Student: The target is an acylphosphatase from unclassified Rickettsiales: MIRKRRNLKCTIFGKVQGVGFRAWVRKNAIKKNIYGWVMNNENGTVELEANGNDYELEGFLDDLKKGSFFSTVKKVEYKYIKFRKLDNFKIVTN

The starting design is a 90-residue minibinder: MQPTREEVIADVVAALEQGDPQTPEGMMDLIMRRLDRIEGEEGEEASDAELKAFIRLYLEVYAEQTGKKVTEKQLEDAVDMLAEMIRAHQ

The predicted pose of the binder on its target:
């Protein structure tokens, strides 16, 4: 049974760099069978793209809004974007 | 032997007065100082369950001392991640 999958693009604002946030995001994405990537932006935000079904993405978005133990998430900007295949969830540097 | 809650409070308060811990790495360093003493005194390493209980106590005390409200999921995720980090340094 193949569930409809969608792509979500997020930008996360707050104390979200240097606090283990990307590692936490990756671990949570994998648990939810979400594919994609997460990276630090030079402006201090964290950016990600996630592919999953509606149920998986809703739970993931809820987690992002709360953040990890040492982080402080002020805002999550997000939008659904055109489907594209993404690899196993990974942290992107550069 | 596990640390007492009073020992953990003293460790956390002392670290906070110096501007630490603010990161997973800072928390790991704090925990490992106490853990290394206890393991040296006991002559054996903490089990995974003992390590996770050790970490959880530090995180709970940290949240209490800083007034940070955390969910059970946030706490459990942090315990698991810190345990992995600590094992990688041993």
């Amino acid at each position: 049974m193949i569930r409809k999958r969608r792509n979500l693009k997020c930008t996360i604002f707050g104390k979200v760099q240097g606090v283990g946030f990307r590692a936490w995001v990756r671990k949570n994405a994998i648990k939810k069978n979400i594919y994609g990537w997460v990276m630090n932006n030079e402006n201090g935000t964290v950016e990600l793209e996630a592919n999953g079904n509606d149920y998986e993405l809703e739970g993931f978005l809820d987690d992002l809004k709360k953040g990890s133990f040492f982080s402080t998430v002020k805002k999550v900007e997000y939008k659904y974007i055109k489907f594209r295949k993404l690899d196993n969830f990974k942290i992107v540097t550069n | 032997m596990q640390p007492t809650r009073e020992e953990v409070i003293a460790d956390v308060v002392a670290a906070l007065e110096q501007g630490d811990p603010q990161t997973p790495e800072g928390m790991m360093d704090l925990i490992m100082r106490r853990l290394d003493r206890i393991e040296g005194e006991e002559g054996e390493e903490a089990s995974d369950a003992e390590l996770k209980a050790f970490i959880r106590l530090y995180l709970e005390v940290y949240a209490e001392q800083t007034g940070k409200k955390v969910t059970e999921k946030q706490l459990e995720d942090a315990v698991d991640m810190l345990a992995e980090m600590i094992r990688a340094h041993q």

Where do they meet?

Tutor: Binder helices 2, 3 and 4 gather around a target loop bearing Phe69 and Phe70. Helix 4 also lies against the target's Trp24, Lys27, Asn28 and Lys31, and a binder loop reaches the target's Lys15. These structures, like every effect on binding we discuss, are computed predictions, not laboratory measurements.

Student: The first trial is Pro24Arg/Leu59Asn/Lys68Asn. Binder Pro24 rests on target Val19 and Phe70, Leu59 touches both phenylalanines, and Lys68 hydrogen-bonds to the target backbone at Phe69 and Ser71. What happens?

Tutor: The predicted effect is strongly negative, with no reliable placement of the binder. Polar side chains probably suit this hydrophobic patch poorly, though no single substitution can be blamed.

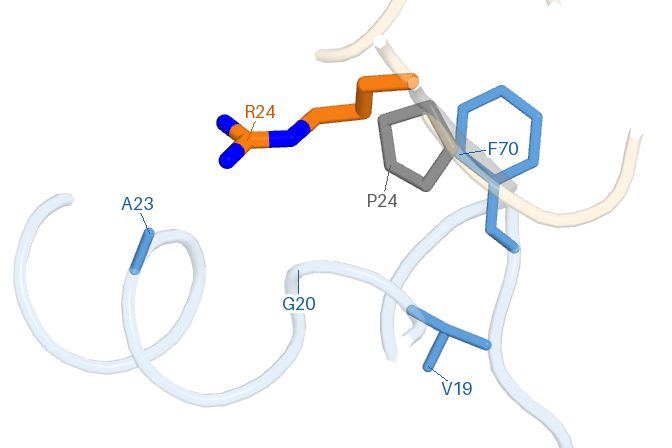
Pro24Arg, old side chain gray and new orange, with target Val19, Gly20, Ala23 and Phe70 in blue. These views use one predicted model apiece and draw its polar contacts as dashes; the description keeps to bonds found in a majority of the models.

Student: What about Gln22Trp/Pro24Val/Gln74Leu? Besides the proline, this replaces Gln22, which hydrogen-bonds to target Lys15, and Gln74, which bonds to the backbone of target Lys66 and Gly67.

Tutor: It has a large negative predicted effect, and no dependable complex emerges. Losing both amides may leave their polar partners unsatisfied.

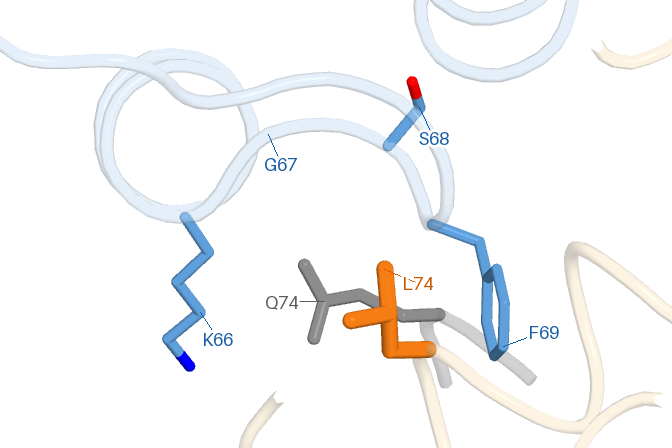
Gln74Leu beside target Lys66, Gly67, Ser68 and Phe69.

Student: And Thr23Phe/Asp77Val/Glu84Asp? Thr23 grazes target Gly18 and Phe70. Asp77 hydrogen-bonds to target Trp24 and Asn28 and pairs with Lys31, while Glu84 pairs with target Lys27.

Tutor: Strongly negative in the prediction, leaving the binder's position uncertain. Removing one acid and shortening another plausibly spoils the match to the target's lysines.

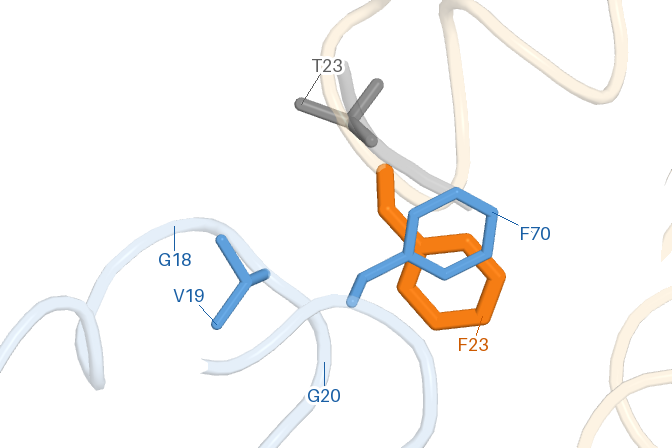
Thr23Phe near target Gly18, Val19, Gly20 and Phe70.

Student: Gln74Gly/Asp80Glu/Glu84Tyr lies wholly in helix 4. Gln74 holds the target backbone and Glu84 its Lys27, while Asp80 has no steady partner.

Tutor: The predicted effect is sharply negative, without a trustworthy pose. Glycine has no amide and tyrosine no charge, and glycine may also loosen the helix.

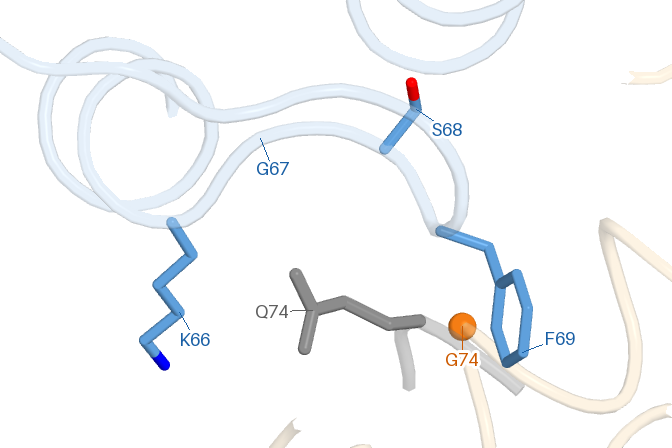
Gln74Gly with target residues Lys66 through Phe69.

Student: What does Arg33Lys do, at a helix 2 position without steady target contact?

Tutor: Its predicted effect is neutral. Lysine keeps the charge and likewise finds no partner, so the starting design remains the running best.

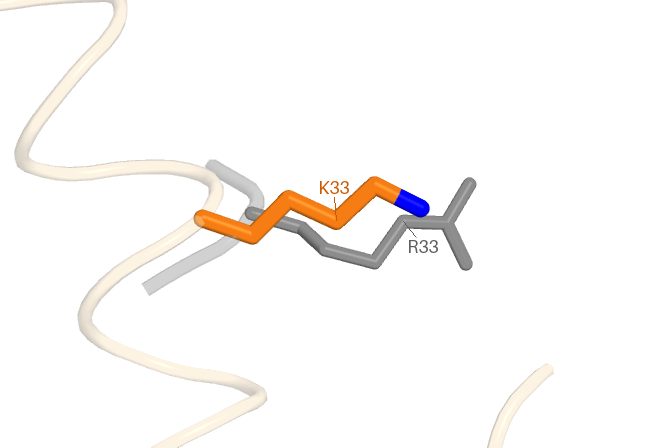
Arg33Lys, with no target residue close enough to draw.

Student: Leu59Phe changes the helix 3 leucine lying against target Phe69 and Phe70.

Tutor: The prediction is essentially unchanged, and the substitution is not kept. The ring touches both phenylalanines, but binder Gln22 loses target Lys15 and Pro24 loses target Val19. The bulk seems tolerated without benefit.

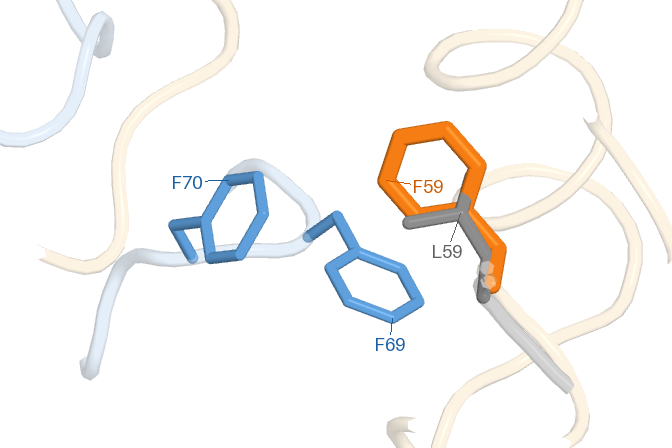
Leu59Phe beside target Phe69 and Phe70.

Student: Thr23Ile/Leu59Tyr/Met81Arg alters that leucine, the grazing threonine, and Met81, which nestles against target Ala23, Trp24 and Lys27.

Tutor: A strongly negative effect is predicted, with no credible docking. Arginine near target Lys27 could be repelled, but the other substitutions may contribute.

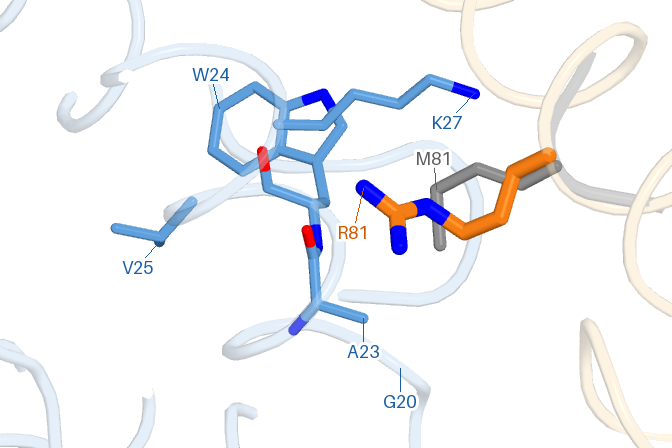
Met81Arg, laid onto the earlier design's pose, near target Ala23, Trp24 and Lys27.

Student: Gln22Gly removes the loop side chain that hydrogen-bonds to target Lys15. How does it fare?

Tutor: The predicted effect is positive, making this the running best. Glycine only brushes target Lys15, Val19 and Phe70. Binder Leu75 now meets target Phe69, and Leu82 meets Phe70, which binder Tyr62 leaves. A more flexible loop may let the helices settle around the rings.

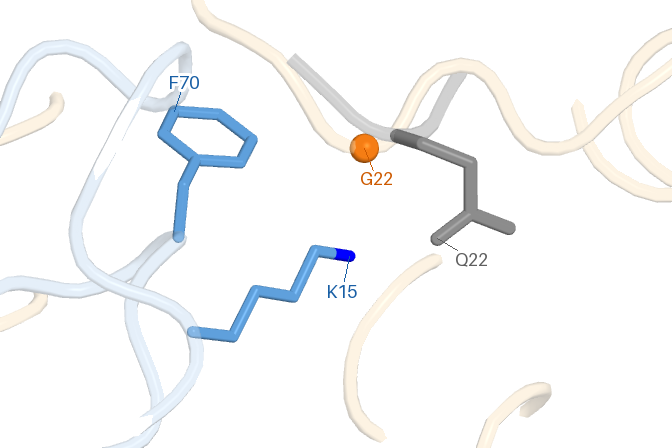
Gln22Gly near target Lys15 and Phe70.

Student: On that design, Gln74Asp replaces the glutamine bonded to the backbone of target Lys66 and Gly67.

Tutor: This alone has a large negative predicted effect, and the binder cannot be placed reliably. Glutamine probably donates hydrogen bonds to backbone carbonyls, which the shorter, charged aspartate cannot do.

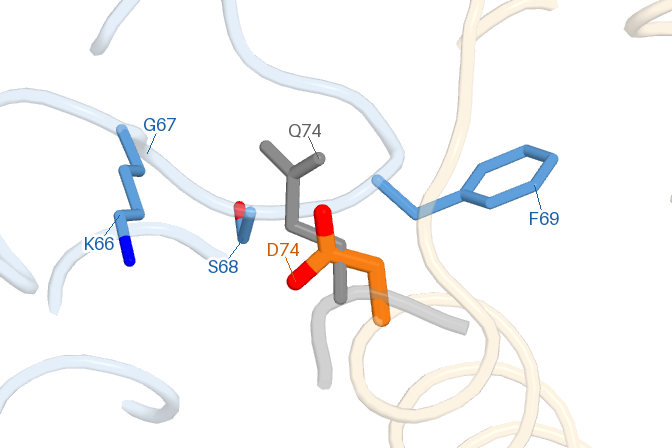
Gln74Asp beside target residues Lys66 through Phe69.

Student: And Ile31Ala, in helix 2, where isoleucine makes no lasting target contact?

Tutor: Neutral in the prediction, and not carried forward. Alanine makes none either, and the binder apparently tolerates the smaller side chain.

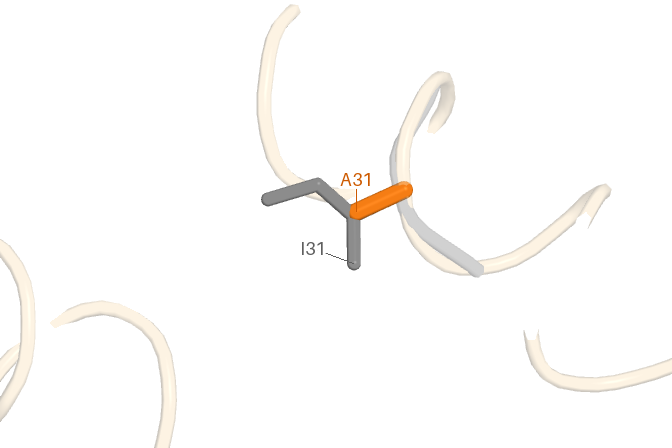
Ile31Ala, with no target residue within drawing range.

Student: In Glu17Lys/Gly22Asp/Arg33Lys, only the glycine touches the target, and lightly.

Tutor: Together they have a positive predicted effect, and all three enter the running best. Asp22 forms a salt bridge with target Lys15, while both new lysines stay off the interface. Binder Leu59 loses target Phe70, and Lys68 loses target Ser71. The charge pair is a plausible cause, but it is not isolated.

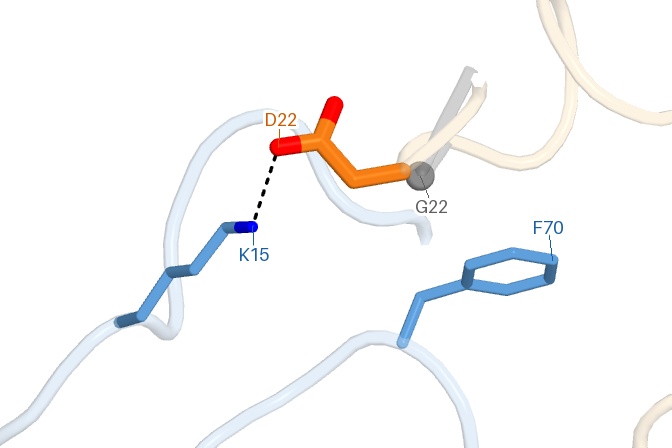
Gly22Asp with target Lys15 and Phe70.

Student: What of Ala46Tyr, at a loop position with no stable target contact?

Tutor: The predicted effect is negative. Tyrosine gains no partner, so the contacts do not explain it.

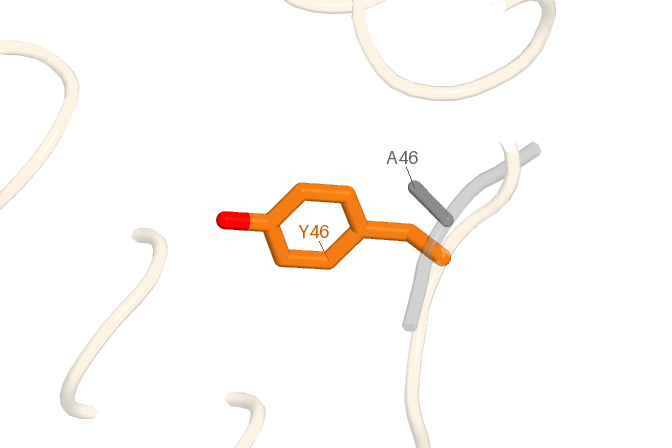
Ala46Tyr, with no target residue near enough to show.

Student: Gln74Val puts a branched hydrocarbon where glutamine bonds to the target backbone.

Tutor: That is strongly negative in the prediction. Valine sits against target Ser68 and Phe69, and binder Lys68 regains target Ser71, but Lys73 and Leu82 lose their packing against target Asp63 and Phe70, respectively. Nonpolar contact apparently cannot replace the glutamine's hydrogen bonds.

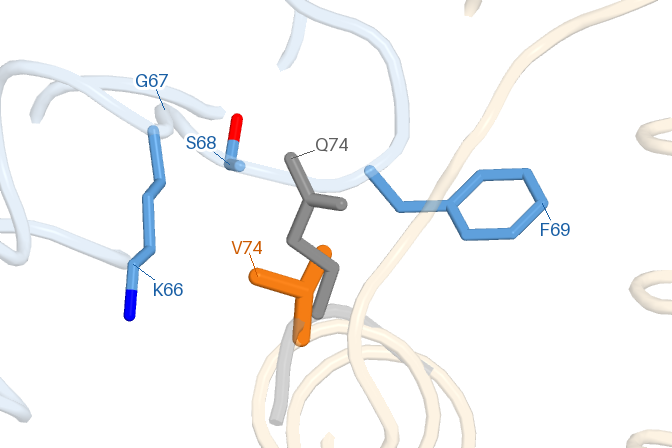
Gln74Val alongside target residues Lys66 through Phe69.

Student: Asp22Gly/Glu45Arg/Thr66Val changes the partner of target Lys15 and two residues outside the interface.

Tutor: The predicted effect is neutral, so the running best stands. The salt bridge goes, binder Leu59 regains target Phe70, Lys68 shifts from target Phe69 to Ser71, and Asp77 loses target Asn28. The bridge seems dispensable in this combination.

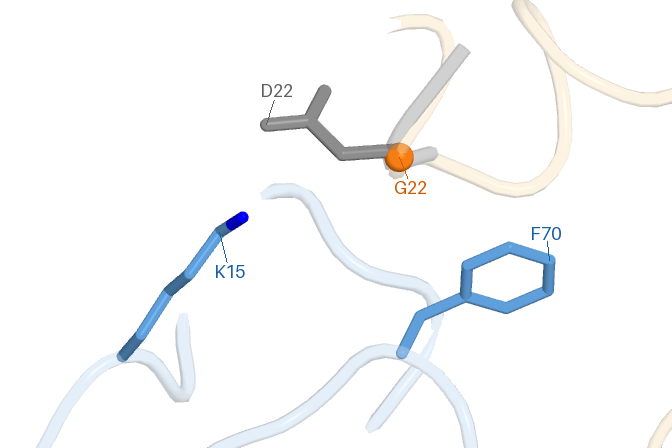
Asp22Gly near target Lys15 and Phe70.

Student: Ala15Gly/Asp22Gly/Ile31Ala removes the same bridge and trims two helical residues that lack steady target contacts.

Tutor: Here the predicted effect is negative. Gly22 skims the target, Leu59 regains target Phe70, and Lys68 regains target Ser71 but stops resting on Phe69. Glycine at 15 might destabilize helix 1, though it is not tested alone.

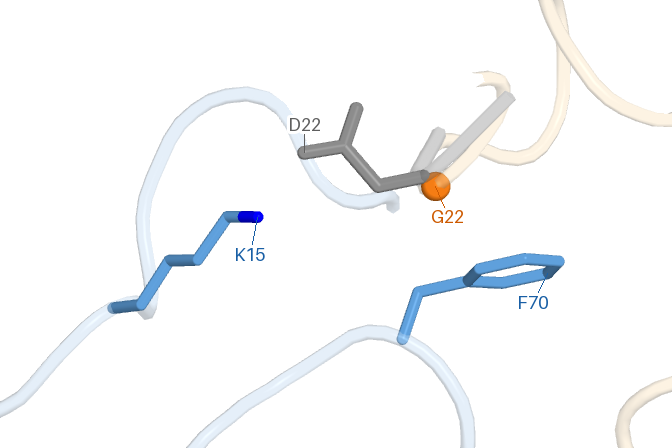
Asp22Gly shown with target Lys15 and Phe70.

Student: How about Glu84Asn, at the salt bridge to target Lys27?

Tutor: A negative effect is predicted. The shorter, uncharged asparagine has no steady contact, suggesting that this charge pair contributes.

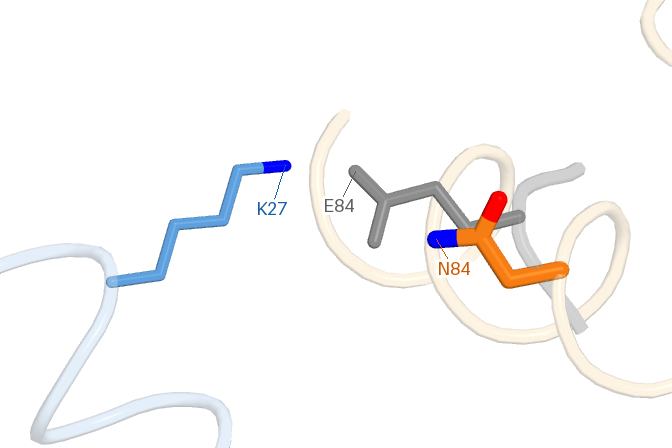
Glu84Asn beside target Lys27.

Student: Pro24Val/Gln74Arg/Asp77Tyr replaces the proline on target Val19 and Phe70, the backbone-binding glutamine, and the aspartate facing target Trp24, Asn28 and Lys31.

Tutor: The predicted effect is heavily negative, with no convincing arrangement of the pair. Arginine and tyrosine may be too large to reproduce the original hydrogen bonds.

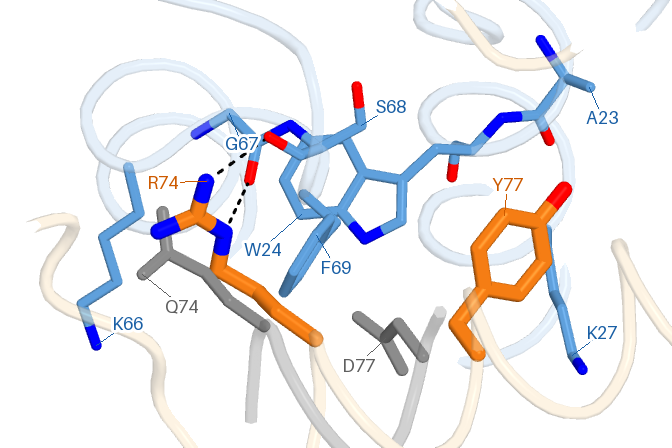
Gln74Arg/Asp77Tyr with target Trp24, Lys27 and Lys66 through Phe69.

Student: And Ala63Ile/Lys73Asn/Gln74Leu? Ala63 just reaches target Phe69, Lys73 bonds to target Asn28 and Asp63, and Gln74 holds the target backbone.

Tutor: Strongly negative, by prediction. Ile63 meets target Phe69 and Leu74 meets target Trp24, Ser68 and Phe69, but Asn73 has no partner. Binder Asp22 and Glu84 lose their salt bridges, and Asp77 trades target Asn28 for Lys27. Added packing seems not to repay the lost polar contacts.

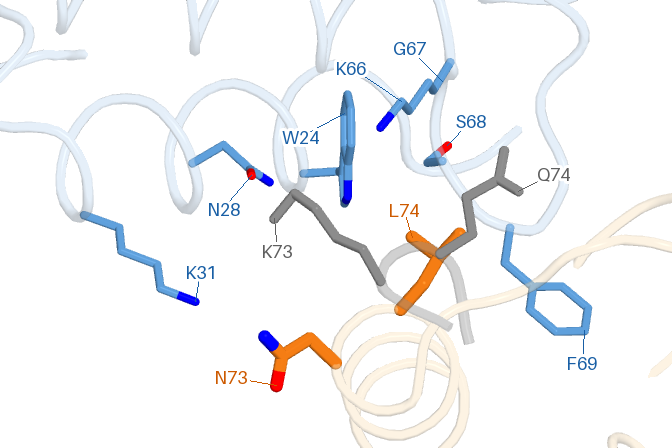
Lys73Asn/Gln74Leu with target Trp24, Asn28, Lys31 and Lys66 through Phe69.

Student: What about Pro21Asp/Pro24Phe/Leu75Gln? Pro21 grazes target Phe70, Pro24 covers target Val19 and Phe70, and Leu75 lies against target Phe69.

Tutor: The predicted effect is large and negative. Asp21 brushes target Gln17 through Val19, Phe24 adds target Gly20, and Gln75 still touches Phe69. Target Phe70 gains neighbours, but binder Asp22 loses target Lys15 and Lys68 loses target Phe69. Replacing both prolines may reshape the approach to helix 2.

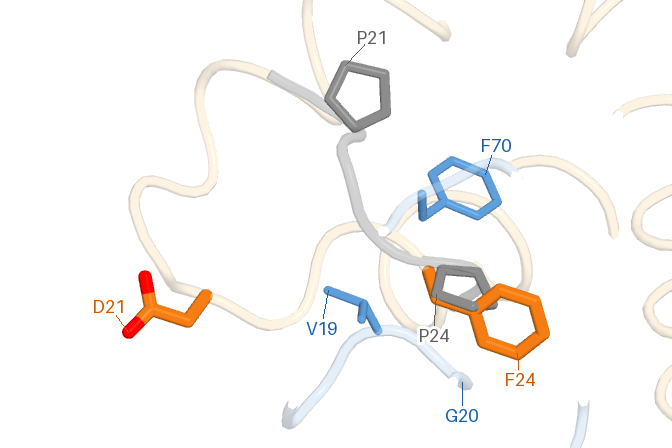
Pro21Asp/Pro24Phe near target Val19, Gly20 and Phe70.

Student: Which design is best overall?

Tutor: The one carrying Glu17Lys/Gln22Asp/Arg33Lys, predicted to improve on the start and modelled with a confident interface: MQPTREEVIADVVAALKQGDPDTPEGMMDLIMKRLDRIEGEEGEEASDAELKAFIRLYLEVYAEQTGKKVTEKQLEDAVDMLAEMIRAHQ

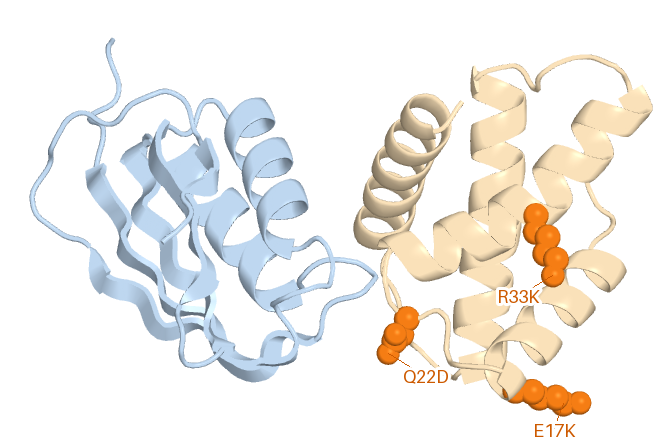
The final complex, target pale blue and binder pale orange, with side chains that differ from the start as orange spheres.

Student: What does this target want from a binder?

Tutor: The predictions favor a largely hydrophobic cradle for its two phenylalanines. Binder Leu59, Tyr62, Lys68, Val70, Leu75 and Ala78 surround target Phe69, while binder Pro24, Met27, Met81 and Leu82 cover target Phe70.

Beside that cradle, they favor glutamine at binder position 74 to hydrogen-bond to the target backbone, the clearest preference among the single substitutions. They also favor complementary charges: binder Glu84 with target Lys27, Asp77 with target Lys31, and Lys73 with target Asp63, although only Glu84 is tested alone. Binder position 22 accepts either glycine or an aspartate facing target Lys15.

They argue against trading Gln74 for an acid or a hydrophobic residue, and against removing the charge at 84. Less certainly, since those substitutions come in groups, they disfavor replacing Pro24 or Asp77, or putting polar side chains in place of the cradle's hydrophobic ones.